Student: What is the target, and where is the binder meant to sit?

Tutor: It is a DNA uptake protein from Cyanobacteriota, possibly just one domain. The site spans short helices and adjoining loops, with both nonpolar and acidic side chains.

Student: The target sequence is: MMQPFRFNPRLQRLRERILHDPYYRFQSGEEIAIASQLGISIDVNHATVDDWLRLPGLSIHQSRTLVQLSQAGVKFYSIEDIAAALSLPVTRLQPLQPILNFAYYDDESIDTPVVIVNPNTASLEILLKVPFIDVDLAKAIIQTRENHGFYTSIVDFQKKLNLAGDVLAQLMYYLRF

The starting design, a 63-residue minibinder, is: NKIRRMKKIIEILKDIYNRLYEEMKKSGNSEYFEYLRSQSHFLLRELVIALEELKKLKKEAKQ

Computed backbone of the complex, before any changes:
């Protein structure tokens, strides 16, 4: 059974307070959704500590951490980036997403060359350009070649690093020896 | 000496992060994109730690 919508004076007063007070601290995900409907947003890459403190569940220390990163030139592209920077589960931050504006992936048509890397000579920086090589594997590649000699083949590479077959299959297209 | 060394580490981490970001911008493959995003998240955490350590070292030097 559907009831007709009732006019809600409390909701209207909340909307007016959100619009008139640029420092209003949102109390819930419901208020965030209302603020989003009213066109309120926070640019995550230019937000001040005060902007972040409007959000429920963020401490002053967390807000300062985010500002410190953006002032150092780090850009946030998704709510997962914020969660990673704060060492929080994404679910803690998901209710905030409707008013967060992130940098867009603007593809200005620069083709990325296929990275083909020699693991015997590549620096840490170059190894990190290879898909499926994380920082730990890149460091292991360098340590292993220093300790056990150069890699002679993809099979030797797999054996010396004890790589799973599925990891090797993903890497083989980016390596040469 | 400690402050100088920490500043150098932060610049290296930022350079690696910026290279990952540029690769992410150009990625047309979702598996490759998710890999780069995982790497960028690791570097974000390392940058937070390094920036906090630099702040601590600067405070100690003013004593």
């Amino acid at each position: 059974m559907m009831q007709p919508f009732r006019f809600n004076p409390r909701l209207q007063r909340l909307r007016e307070r959100i619009l008139h007070d640029p420092y209003y601290r949102f109390q819930s995900g419901e208020e965030i959704a209302i603020a989003s409907q009213l066109g309120i947003s926070i640019d995550v890459n230019h937000a001040t500590v005060d902007d972040w403190l409007r959000l429920p569940g963020l401490s002053i220390h967390q807000s300062r951490t985010l500002v410190q990163l953006s002032q150092a030139g780090v850009k946030f592209y998704s709510i997962e980036d914020i969660a990673a920077a704060l060492s929080l589960p994404v679910t803690r931050l998901q209710p905030l997403q409707p008013i967060l504006n992130f940098a867009y992936y603007d593809d200005e048509s620069i083709d990325t060359p296929v990275v083909i890397v020699n693991p015997n000579t590549a620096s840490l920086e170059i190894l990190l350009k290879v898909p499926f090589i994380d920082v730990d594997l890149a460091k292991a590649i360098i340590q292993t070649r220093e300790n056990h000699g150069f890699y002679t083949s993809i099979v030797d590479f797999q054996k010396k690093l004890n790589l799973a077959g599925d990891v090797l299959a993903q890497l083989m297209y980016y390596l040469r020896f | 000496n400690k402050i100088r060394r920490m500043k150098k580490i932060i610049e290296i981490l930022k350079d690696i992060y910026n290279r990952l970001y540029e690769e992410m911008k150009k990625s047309g493959n979702s598996e490759y994109f998710e890999y780069l995003r995982s790497q960028s998240h690791f570097l974000l955490r390392e940058l937070v730690i390094a920036l906090e350590e630099l702040k601590k070292l600067k405070k100690e030097a003013k004593q």

Tutor: All structures and outcomes here are a model's predictions, not laboratory measurements. Each step is compared with the parent, the best design so far. Residues we mention below 60 are the binder's; the rest are the target's.

Student: First comes glutamine in place of Glu23 and glutamate in place of Gln39. Neither original has a lasting target contact.

Tutor: Predicted affinity falls, and the binder cannot be placed reliably. The contacts don't explain why.

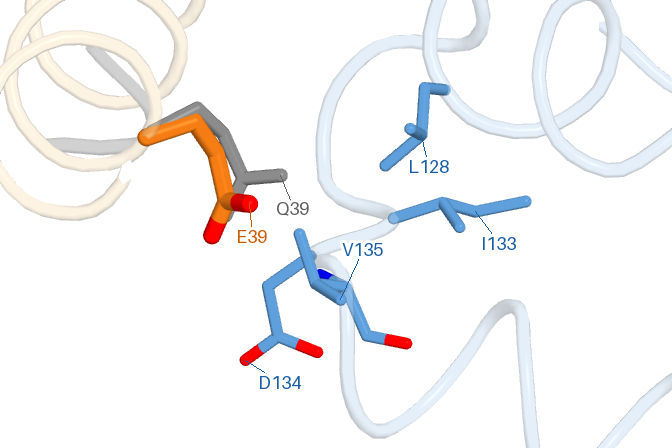
Glutamate in place of Gln39 near target Leu128 and Asp134, with old side chains gray, new ones orange and target residues blue. Here and below, any dashes link polar atoms that lie close in one sampled model; the description keeps to bonds found in a majority of the models.

Student: What about tyrosine in place of Glu23, glutamate for Tyr32, tryptophan for Leu47 and glutamine for Leu51? Tyr32 grazes target Lys129, Leu47 grazes Leu69 and Val74, and Leu51 rests against Gln68 and Leu69.

Tutor: Predicted affinity falls, with no trustworthy pose. Losing Leu51's nonpolar contact may matter, but four changes are mixed together.

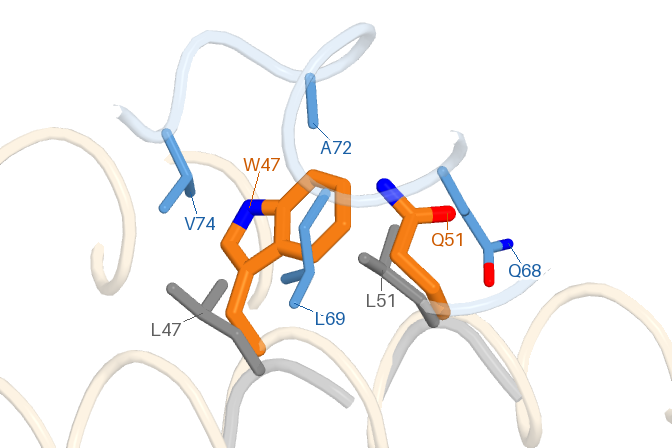
Tryptophan in place of Leu47 and glutamine in place of Leu51, by target Gln68, Leu69 and Val74.

Student: Next is lysine in place of both Tyr35 and Leu47, histidine for Arg45 and isoleucine for Leu51. Tyr35 has no stable contact; Arg45 brushes target Ala84 and Ser87.

Tutor: Here predicted affinity falls steeply, and the placement is uncertain. A charge beside the target's nonpolar Leu69 and Val74 is one possible cause.

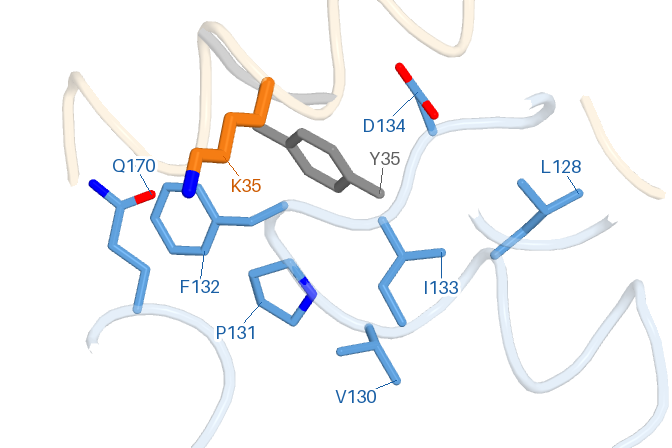
Lysine in place of Tyr35, near target Pro131, Phe132 and Gln170.

Student: And phenylalanine in place of Leu44 and Leu47, tyrosine for Lys26 and leucine for Phe42? Leu44 lies against target Asp81, Lys26 skims Ile110 and Thr112, and Phe42 has no regular partner.

Tutor: Predicted affinity falls, again without a dependable pose. Two rings may crowd the interface, though neither is tested alone.

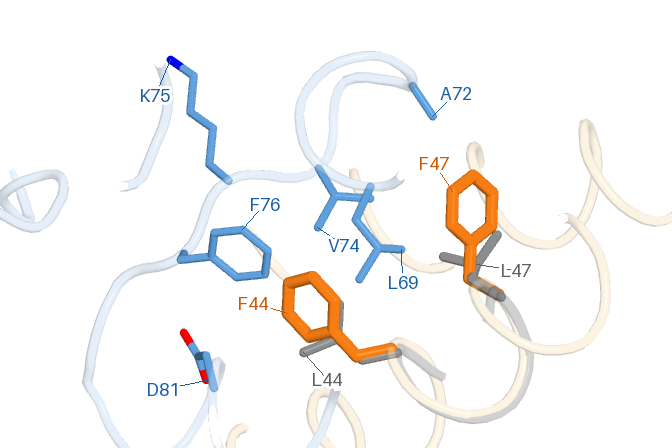
Phenylalanine in place of Leu44 and Leu47, by target Leu69, Val74 and Asp81.

Student: Then arginine in place of Lys14 and glutamine in place of Arg45? Lys14 hydrogen-bonds to the backbone of target Ala72, while Arg45 makes only its glancing contacts.

Tutor: Predicted affinity rises sharply, making this the parent. The binder shifts, and Arg14 keeps the Ala72 bond while lying against Gly73 and Val74. Gln45 bonds to Ala84's backbone, and Tyr17 gains a bond to Asp81. Arginine's broad tip and glutamine's amide both suit exposed backbone, so either could be responsible.

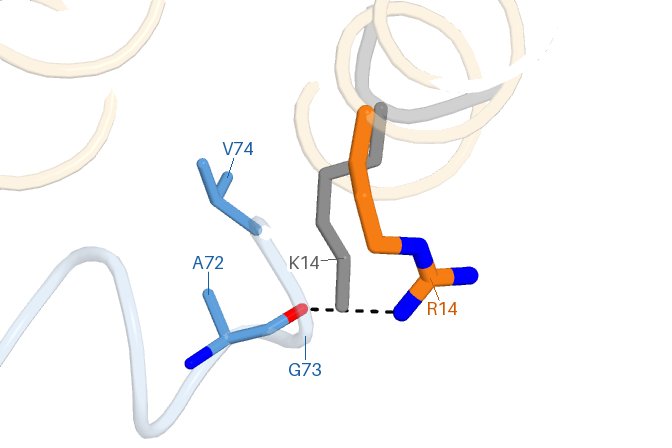
Arginine in place of Lys14, beside target Ala72, Gly73 and Val74.

Student: Suppose we have valine in place of Arg14 and tyrosine in place of His41. His41 contacts target Glu80 and Ala84 and hydrogen-bonds to Asp81.

Tutor: Predicted affinity falls. Val14 still touches the loop but loses the hydrogen bond, Tyr41 keeps only Ala84, and Gln45 loses its bond too. In the shifted pose, Lys26 reaches target Asp111, and Gln39 and Phe42 reach Arg176, apparently without compensating.

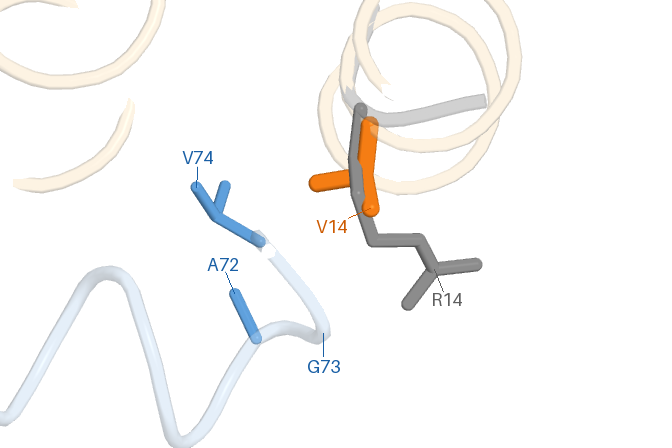
Valine in place of Arg14, beside target Ala72, Gly73 and Val74.

Student: How about isoleucine in place of Arg14, tyrosine for Leu47, arginine for Val48 and valine for Leu51? Val48 sits against target Thr65 and Leu69, and Leu51 now also reaches Ala72.

Tutor: There is a large fall in predicted affinity, and no clear pose. Arginine probably fits poorly in valine's small nonpolar spot, but the other changes may contribute.

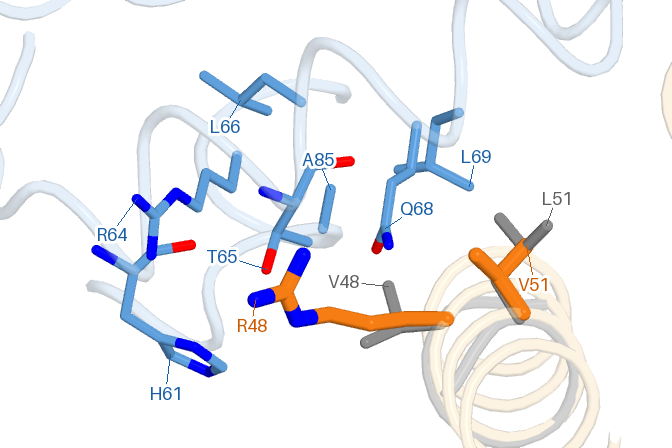
Arginine in place of Val48 and valine in place of Leu51, by target Thr65, Gln68 and Leu69.

Student: What does glycine in place of Asn29 do? That loop residue makes no sustained target contact.

Tutor: Predicted affinity falls a long way, and the pose becomes doubtful. The contacts offer no explanation; glycine might loosen the link between the binder's helices.

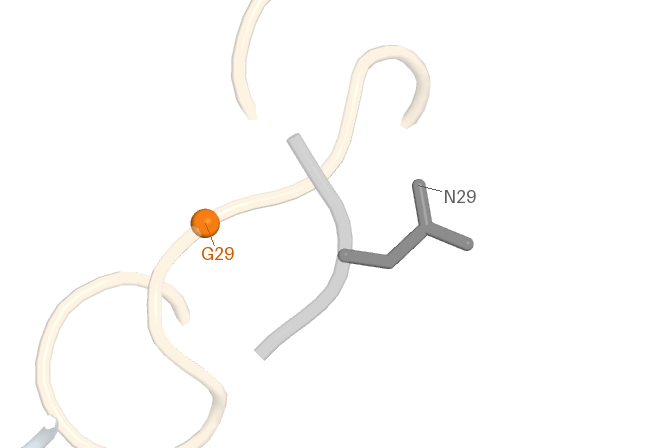
Glycine in place of Asn29, with no target residue near enough to draw.

Student: And glutamate in place of Leu51, which covers target Gln68, Leu69 and Ala72?

Tutor: On this change alone, predicted affinity falls heavily. The binder moves, and Glu51 only skims those residues. A carboxylate prefers water, so this patch likely needs leucine's nonpolar shape.

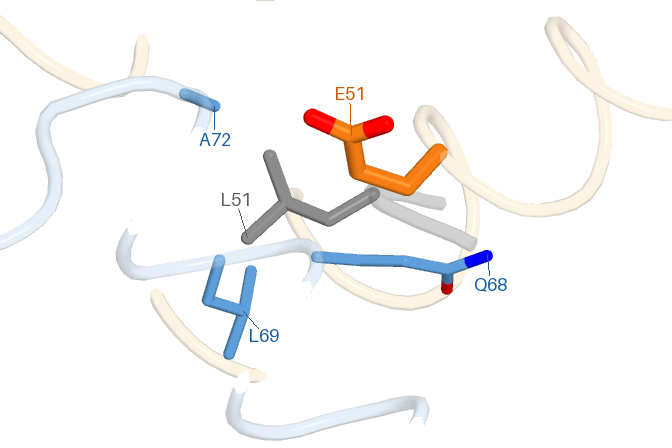
Glutamate in place of Leu51, facing target Gln68, Leu69 and Ala72.

Student: Now proline in place of Tyr17 and lysine in place of Arg37. Tyr17 touches target Val74 and Tyr77 and bonds to Asp81 and Lys75's backbone. Arg37 forms a salt bridge with Glu80.

Tutor: Predicted affinity falls markedly, with no settled placement. Proline removes the ring and hydroxyl and can break a helix, so it is the likelier cause; lysine keeps the charge.

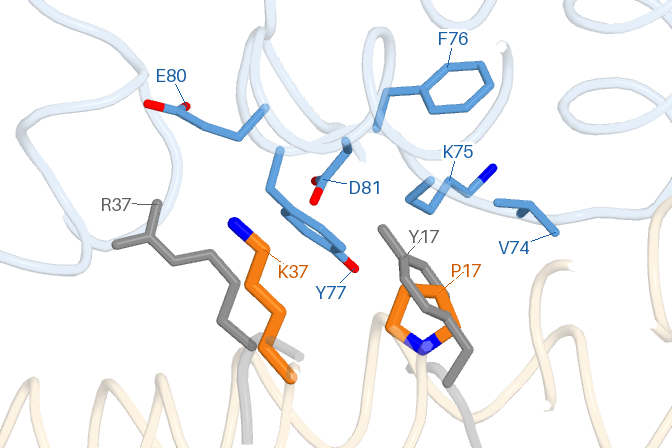
Proline in place of Tyr17 and lysine in place of Arg37, by target Val74, Glu80 and Asp81.

Student: What about glutamine in place of Arg14, serine for Tyr21, asparagine for His41 and isoleucine for Leu44? Tyr21 leans on target Tyr77, Arg14 holds the Ala72 loop, and the others meet Asp81.

Tutor: Predicted affinity falls far, and no credible pose emerges. Four interface residues change together, so none can be singled out.

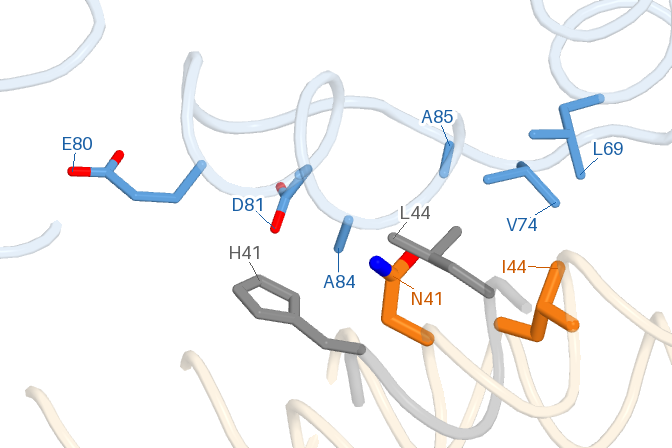
Asparagine in place of His41 and isoleucine in place of Leu44, by target Asp81 and Ala84.

Student: Take lysine in place of Arg14 and phenylalanine in place of Gln45. Both originals bond to target backbone, at Ala72 and Ala84.

Tutor: The fall in predicted affinity is large. Lys14 keeps arginine's contacts in a shifted pose, and Leu51's backbone gains a bond to Gln68, but Phe45 merely brushes Ser87. Losing the Ala84 bond may be the cost, though lysine could share the blame.

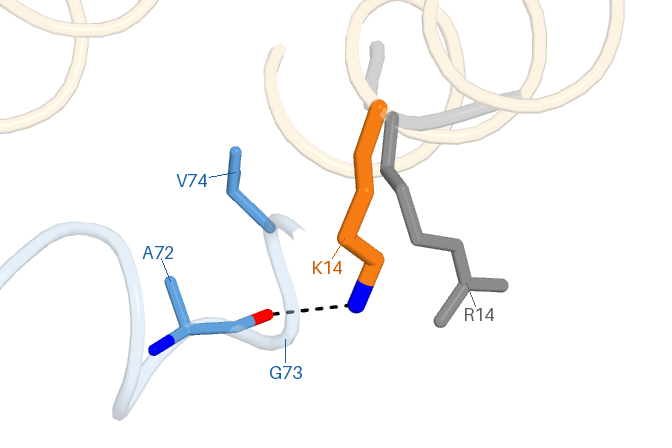
Lysine in place of Arg14, beside target Ala72, Gly73 and Val74.

Student: And tyrosine in place of Arg37 with proline in place of Glu52? Arg37 pairs with target Glu80, and Glu52 lightly touches His61.

Tutor: Predicted affinity falls sharply, leaving the pose unresolved. Tyrosine cannot form the salt bridge and proline may distort the helix; either could account for it.

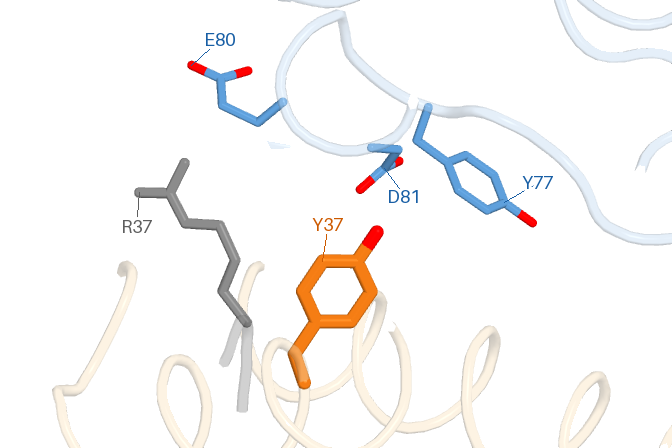
Tyrosine in place of Arg37, near target Tyr77, Glu80 and Asp81.

Student: What happens with lysine in place of Tyr21, the ring against target Tyr77?

Tutor: Predicted affinity rises, and this becomes the parent. Lys21 keeps the Tyr77 contact and adds a salt bridge to Asp81. As the pose shifts, Arg14 loses Val74, and Tyr17 loses Tyr77 and Asp81. Lysine likely succeeds by offering a carbon chain to the ring and a charge to the acid.

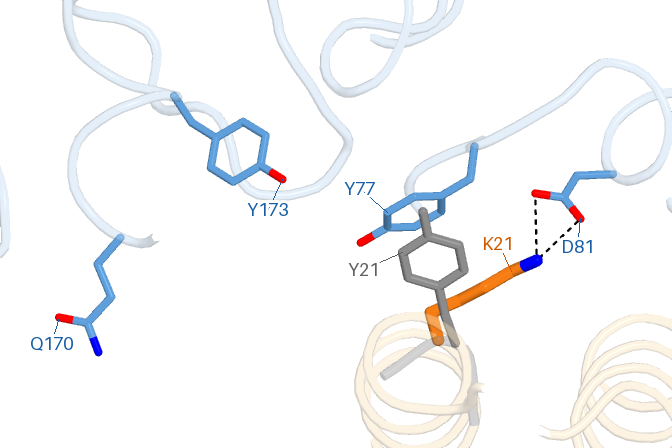
Lysine in place of Tyr21, by target Tyr77 and Asp81.

Student: Consider tyrosine in place of Arg14, aspartate for Glu22, phenylalanine for Lys25 and tryptophan for Gln45. Lys25 lies against target Tyr77 and Glu22 grazes it; Arg14 and Gln45 have their backbone bonds.

Tutor: Predicted affinity falls steeply. Yet in the shifted pose, Tyr14 covers the loop and bonds to Gly73's backbone, Asp22 bonds to Tyr105, Phe25 touches Tyr77 and Tyr105, and Leu44 reaches Val74. The bonds to Ala72 and Ala84 are gone, with Trp45 just skimming Ser87, and they may matter more than the added contacts.

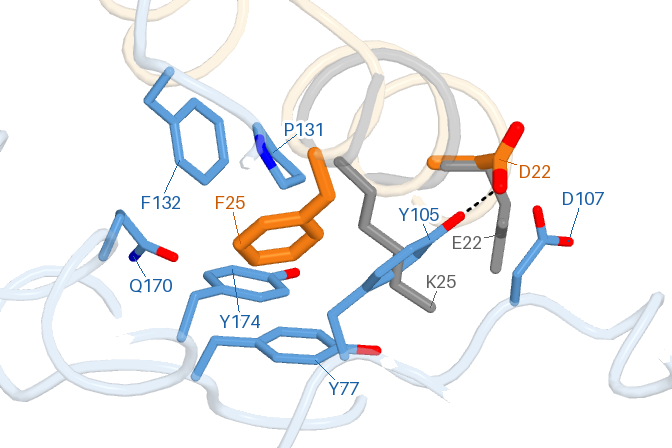
Phenylalanine in place of Lys25 and aspartate in place of Glu22, by target Tyr77 and Tyr105.

Student: And serine in place of Arg19, arginine for Lys25, tryptophan for Phe33 and lysine for Arg37? In this parent, Arg19 and Phe33 lack persistent contacts, Lys25 meets target Tyr77, and Arg37 only grazes Glu80.

Tutor: Predicted affinity rises, giving a new parent. The pose shifts, Trp33 settles against Tyr173, and Lys37 forms a salt bridge with Glu80. Arg25 just brushes Tyr105, and Ser19 has no steady partner. The ring contact and charge pair are plausible contributors, but neither is isolated.

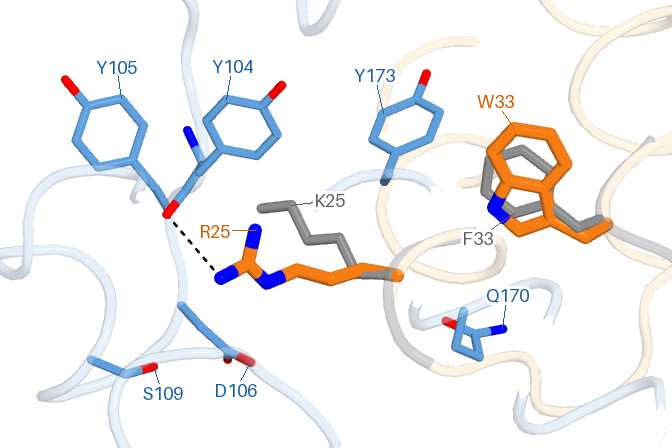
Arginine in place of Lys25 and tryptophan in place of Phe33, by target Tyr105 and Tyr173.

Student: Which design is best overall?

Tutor: That one, with a confidently modelled interface and predicted affinity far above the start. It carries Arg14, Ser19, Lys21, Arg25, Trp33, Lys37 and Gln45: NKIRRMKKIIEILRDIYNSLKEEMRKSGNSEYWEYLKSQSHFLLQELVIALEELKKLKKEAKQ

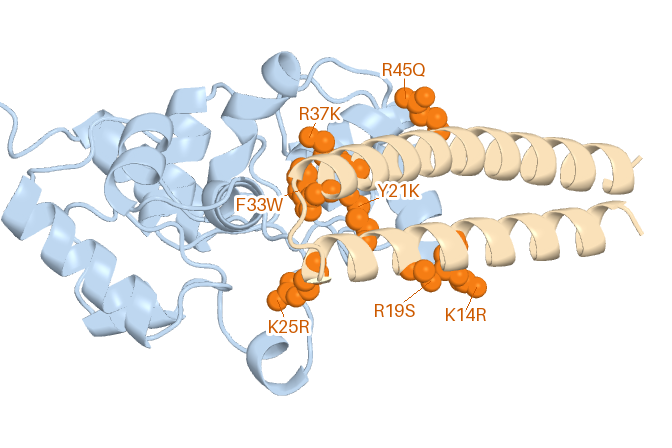
The final complex, with the target pale blue, the binder pale orange and side chains differing from the start as orange spheres.

Student: So what does this target want from a binder?

Tutor: The predictions favor hydrogen bonds to the target's exposed backbone: Arg14 to Ala72, Tyr17 to Lys75, Asn18 to Gly73 and Gln45 to Ala84. At its acidic pair, they favor Lys37 for Glu80, and Lys21, His41 and Tyr17 for Asp81, with Leu44 alongside. Val48 and Leu51 supply nonpolar cover around target Leu69, and Trp33 offers a ring to Tyr173.

They argue most directly against glutamate at binder position 51 and glycine at 29. On the weaker evidence of combined changes, they also disfavor helix prolines, aromatics at 45, short nonpolar side chains at 14, and bulk or charge at 47 and 48.